Student: A leucine sits in one of the target's loops, an oily side chain between a glutamine and a lysine. How does a binder meet a site like that? The target is an FCP1 homology domain-containing protein from Candidatus Levybacteria: MKQKVVLFDIDYTLFNTDVFKETQLKKHSVYDEVYDVLKKLSKIARLAIFSEGETNFQKTKLHRTDIMKYFNEHDIHISKSKIDKLTPVIRKYSYGKLFLVDDKLSILFDAKRMLPKVFTIWMKRGMYAENQKEIKGFKPDFEVKSLKEIVSIIHNS

The starting design is a 73-residue minibinder: QEDEGLTFEELYEKAKAAVEAGDEETFQKYAKKVLRHDDFDRYGGEFYLLVAKAKAIFSSESGRRRRRRRRRR

Tutor: Every structure and outcome here is a computational prediction, with no assay behind it. That leucine is target L25. Binder L35, on helix 2, lies against it, as do F40, F47 and Y48, on helix 3. We compare each mutant with the working design, the best so far.

Student: Before I order L35A+D38S, does it hurt binding?

Tutor: Yes, predicted binding suffers badly, and no reliable pose emerges. Binder L35 covers target K21, Q24 and L25, while loop residue D38 makes a backbone hydrogen bond with target Y128. Alanine probably leaves that patch underfilled, but either mutation could contribute.

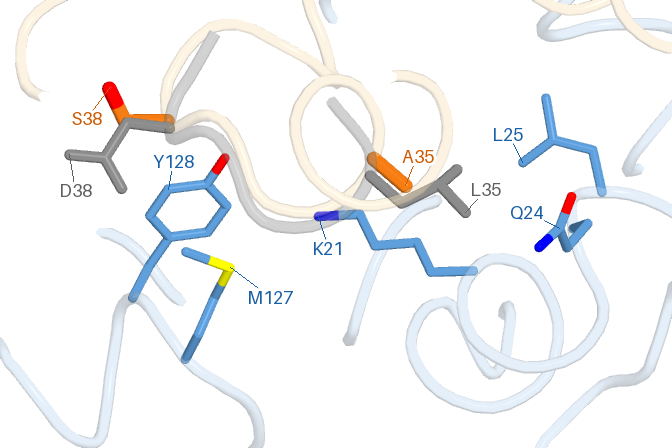
L35A+D38S near target K21, Q24, L25 and Y128, with old side chains gray, new ones orange and target residues blue. Throughout, dashed lines are the polar contacts of just the one model drawn; only those that persist from model to model count as bonds in the text.

Student: Is binding lower or higher after T7S?

Tutor: Neither; the prediction is essentially the same. Neither side chain at this binder loop position makes a lasting target contact, so T7 stays.

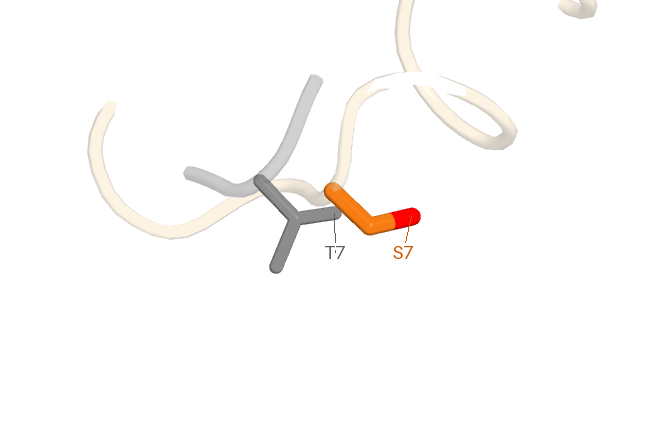
T7S, with no target residue close enough to draw.

Student: Does D41L represent an improvement?

Tutor: Yes, a predicted improvement, and it enters the working design. On helix 3, binder D41 forms a salt bridge with target K21 and a hydrogen bond with Y128, but lies near the negative D11. Leucine nestles against target D11, Y12, T17 and Y128, while binder F40 gains contact with target F57, and binder Y48 with target F20. Better packing and relief from repulsion apparently outweigh the lost polar bonds.

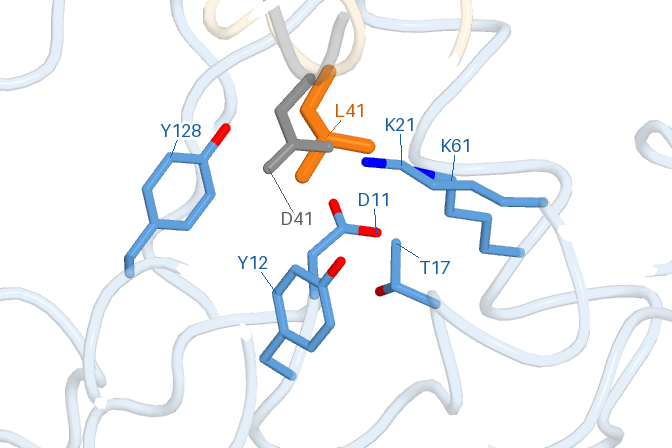
D41L among target D11, Y12, T17, K21 and Y128.

Student: Should G45I be avoided?

Tutor: Yes, predicted binding drops sharply. Binder G45, on helix 3, makes a backbone hydrogen bond with target E54. Isoleucine trades it for packing against E54 and F57. Binder L35 gains target K21, but F40 loses target F57 and Y48 loses target F20 and H28. The added bulk probably props the helix away.

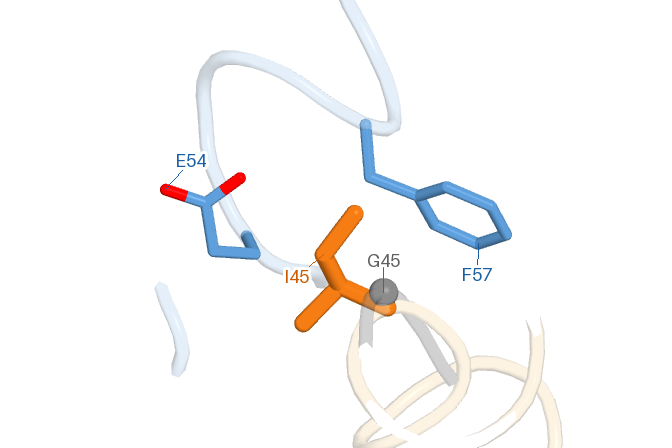
G45I beside target E54 and F57.

Student: Consider L35I+F40Y+L41F. Does it raise, lower or preserve binding?

Tutor: It greatly lowers predicted binding, leaving no convincing pose. Binder F40 rests on target K21, L25 and F57, where a hydroxyl might lack a partner, and phenylalanine might crowd the space L41 fills. None of the three can be singled out.

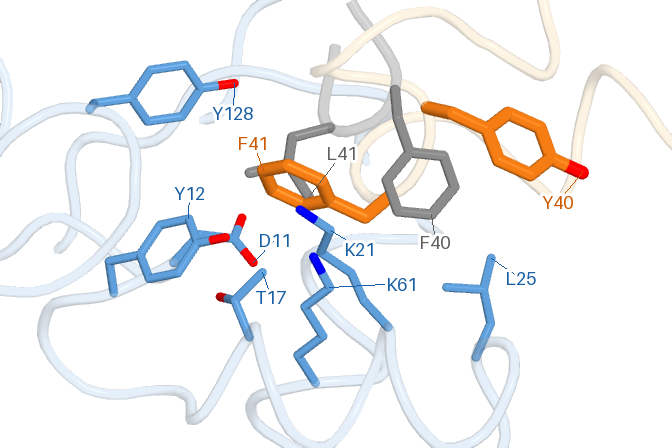
L41F and F40Y near target D11, Y12, T17, K21 and L25.

Student: With Y43N+E46K+K55N, should we expect improvement?

Tutor: Yes, improvement is expected, and all three carry forward. On helix 3, binder Y43 only grazes target E54, whereas N43 hydrogen-bonds to target K80. Positions 46 and 55 remain marginal, but the mutations remove a negative charge near target E54 and a positive one near target K26. Any of these could help.

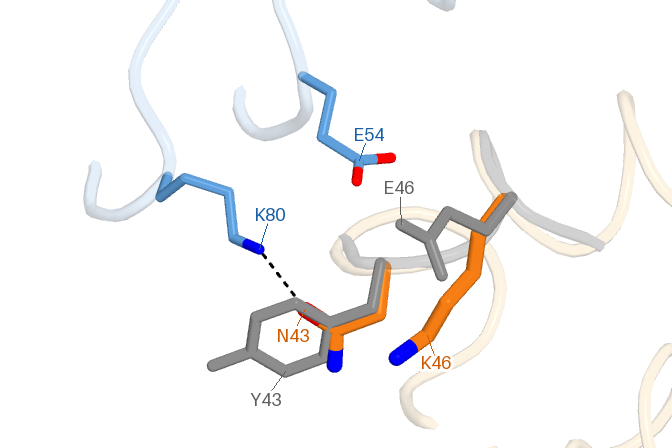
Y43N and E46K near target E54 and K80.

Student: Before L35I+K46G goes on the order sheet, does it hurt?

Tutor: No, it is predicted to help, and both join the working design. Binder I35 gives up leucine's backbone hydrogen bond with target K21 and packs against K21 as well as Q24 and L25. Position 46 still just brushes target E54. Binder F40 gains target F20, L41 gains target K21, and Y48 hydrogen-bonds to target H28. The fit looks snugger, though the credit belongs to the pair.

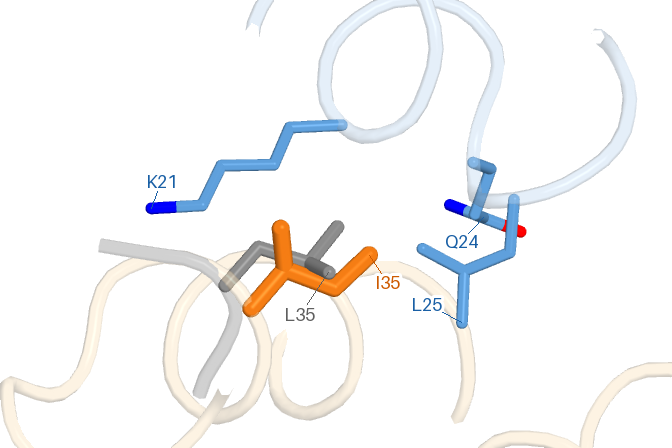
L35I against target K21, Q24 and L25.

Student: Is binding lower or higher after G44N+G45L?

Tutor: Much lower, by prediction, with no dependable pose. Both binder glycines make backbone hydrogen bonds with target E54. As with G45I, side chains plausibly obstruct that close approach, though G44N's own effect is unknown.

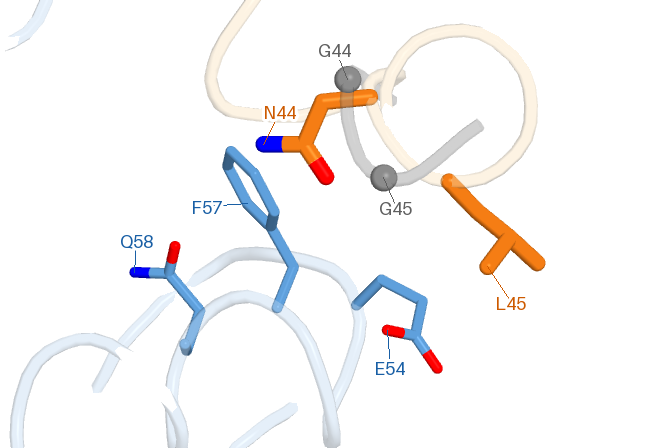
G44N+G45L near target E54, F57 and Q58.

Student: Is I35G+F40E+L41R an improvement?

Tutor: No, a severe predicted regression, without a trustworthy pose. These binder positions normally cover target T17, F20, K21, L25 and F57, among others. Deleting one side chain and charging two others presumably dismantles the hydrophobic center of the interface.

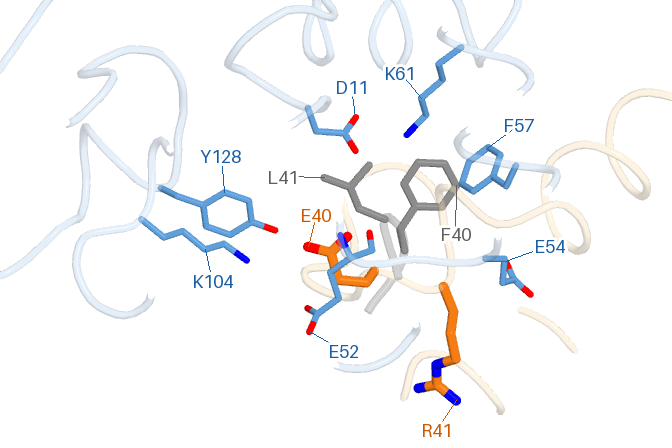
F40E and L41R laid onto the earlier design's pose, near target D11, E52, E54, F57 and K61.

Student: Should I steer clear of I35L+L41D+N43L?

Tutor: Yes, modelled binding falls steeply. Binder L35 regains its backbone bond with target K21, and D41 its bonds with K21 and Y128. But L41's packing on target D11 and T17 goes, and L43 cannot hydrogen-bond to target K80. Binder F40 also loses target F20, and G44 its bond with target E54. The restored bonds apparently cannot compensate.

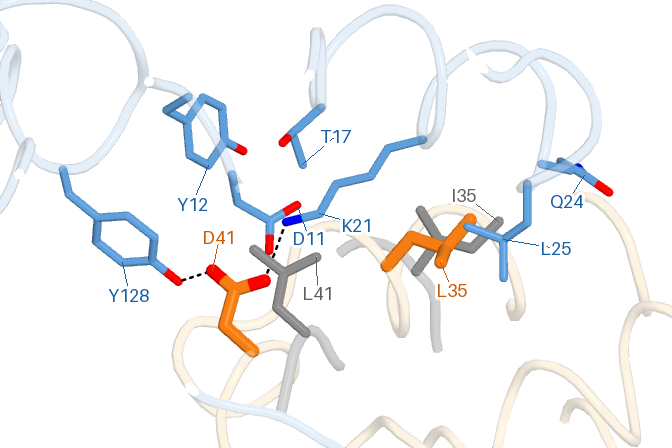
L41D and I35L near target D11, T17, K21, Q24, L25 and Y128.

Student: Does N55F raise, lower or preserve binding?

Tutor: It preserves predicted binding. Binder N55 skims target K26, and phenylalanine leans on it more fully. That peripheral contact seems worth little, so N55 stays.

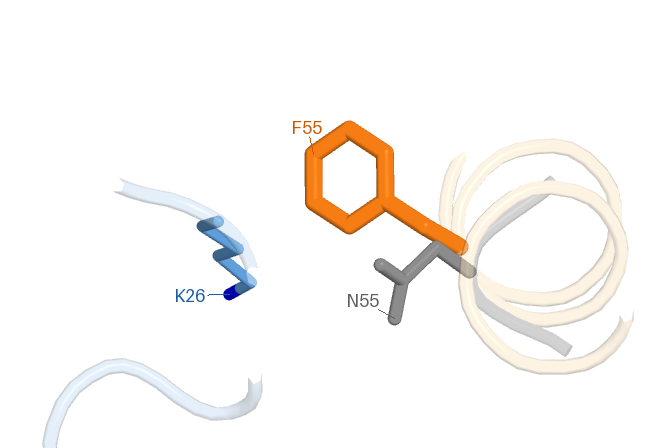
N55F beside target K26.

Student: Would you expect I35L+N43T+F47M to improve things?

Tutor: No, expect a large decline. Binder L35 recovers its backbone bond with target K21 but stops packing against it. T43 loses target K80, and M47 hardly reaches target L25, which the phenylalanine ring covers. Binder R42 gains a backbone bond with target E54 as G44 loses its own. Several losses may add up.

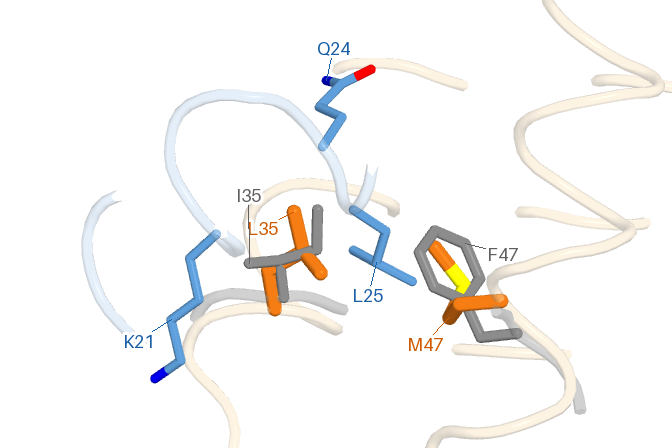
I35L and F47M near target K21, Q24 and L25.

Student: Before I order L41D alone, does it hurt?

Tutor: Yes, predicted binding suffers greatly. Aspartate bonds with target K21 and Y128 but gives up leucine's packing on D11, T17 and K21. Binder R42 gains a bond to target K80's backbone, yet F40, G44 and F47 lose contacts with target F20, E54 and L25, respectively. This isolates position 41: leucine is favored in both directions, perhaps because it helps seat the whole helix.

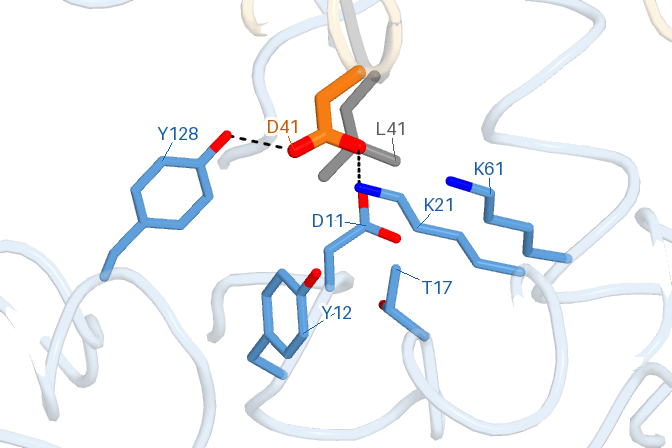
L41D among target D11, Y12, T17, K21 and Y128.

Student: Is binding lower or higher after R42K?

Tutor: Neither, essentially, in the prediction. Binder R42, on helix 3, lies against target E52 and K80, while lysine keeps only K80. Another long, positive side chain seems adequate, but R42 stays.

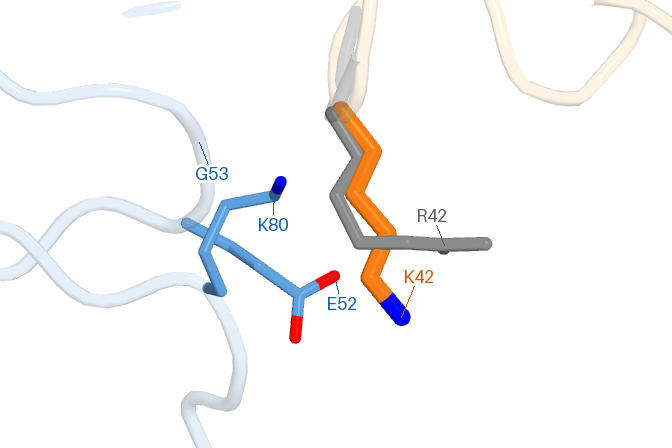
R42K near target E52, G53 and K80.

Student: Does I35A+L41D improve the design?

Tutor: No, it is a major predicted regression, and no credible pose remains. L41D alone is damaging but retains a pose, so trimming binder I35 probably removes further support at target K21, Q24 and L25.

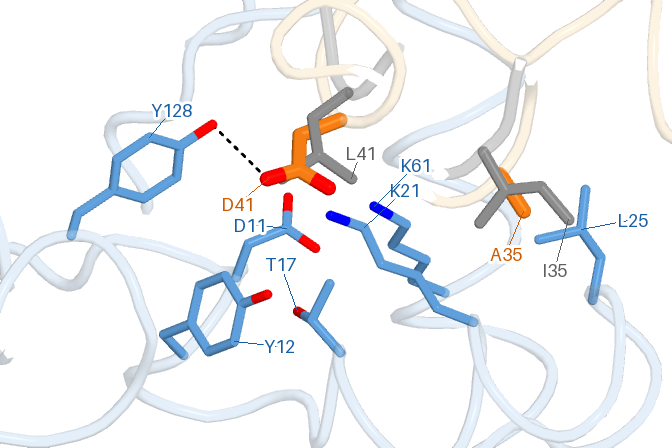
L41D+I35A near target D11, T17, K21, L25 and Y128.

Student: Should Y48E+N55W be avoided?

Tutor: Yes, computed binding drops heavily. Binder Y48 packs against target F20, L25, H28, F57 and T60, and hydrogen-bonds to H28 and R64. Glutamate forms a salt bridge with R64 but keeps only the L25 and F57 packing. Binder W55 hydrogen-bonds to target Q24 and leans on K26, while G44 and F47 lose their contacts. Since N55F is neutral, losing the tyrosine is the likelier cause, though unproven.

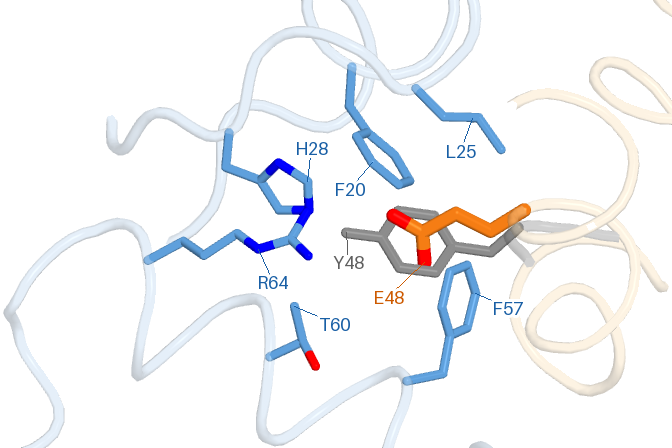
Y48E among target F20, L25, H28, F57, T60 and R64.

Student: Consider Q28R. Does it raise, lower or preserve binding?

Tutor: It preserves it, by prediction, so Q28 stays. On helix 2, both side chains hydrogen-bond to target Q24. Arginine adds a backbone bond there but brings positive charge near target K26. Binder V51 gains target L25, while F47 loses it and F40 loses target K21. These shifts may roughly cancel.

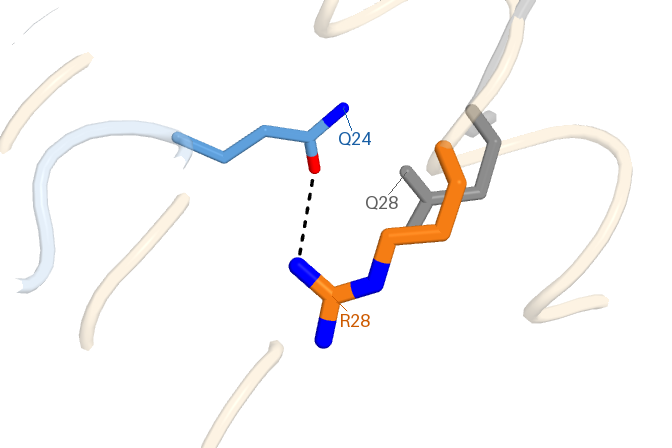
Q28R beside target Q24.

Student: Which design comes out best overall?

Tutor: The one carrying L35I+D41L+Y43N+E46G+K55N, predicted to bind far better than the start, with a confidently modelled interface: QEDEGLTFEELYEKAKAAVEAGDEETFQKYAKKVIRHDDFLRNGGGFYLLVAKANAIFSSESGRRRRRRRRRR

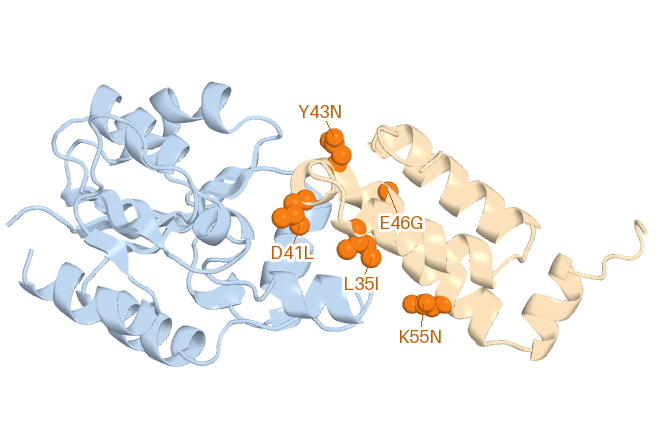
The final complex, with the target pale blue, the binder pale orange and side chains that differ from the start as orange spheres.

Student: So what does this target want from a binder?

Tutor: The predictions favor hydrophobic cover over target F20, L25, F57 and the stem of K21, supplied by binder I35, F40, F47 and Y48, with the tyrosine also hydrogen-bonding to target H28 and R64. They favor leucine at binder 41, against target D11, T17 and K21, glycines at 44 and 45 to approach target E54, and probably asparagine at 43 to reach target K80. Binder positions 7, 28, 42 and 55 tolerate some variation.

The clearest things to avoid are aspartate at 41 and bulk at 45. Mutants that shrink 35 or put charge at 40 or 48 also fare badly, though always alongside other mutations. Here the predictions favor a close, well-packed fit over a salt bridge gained at its expense.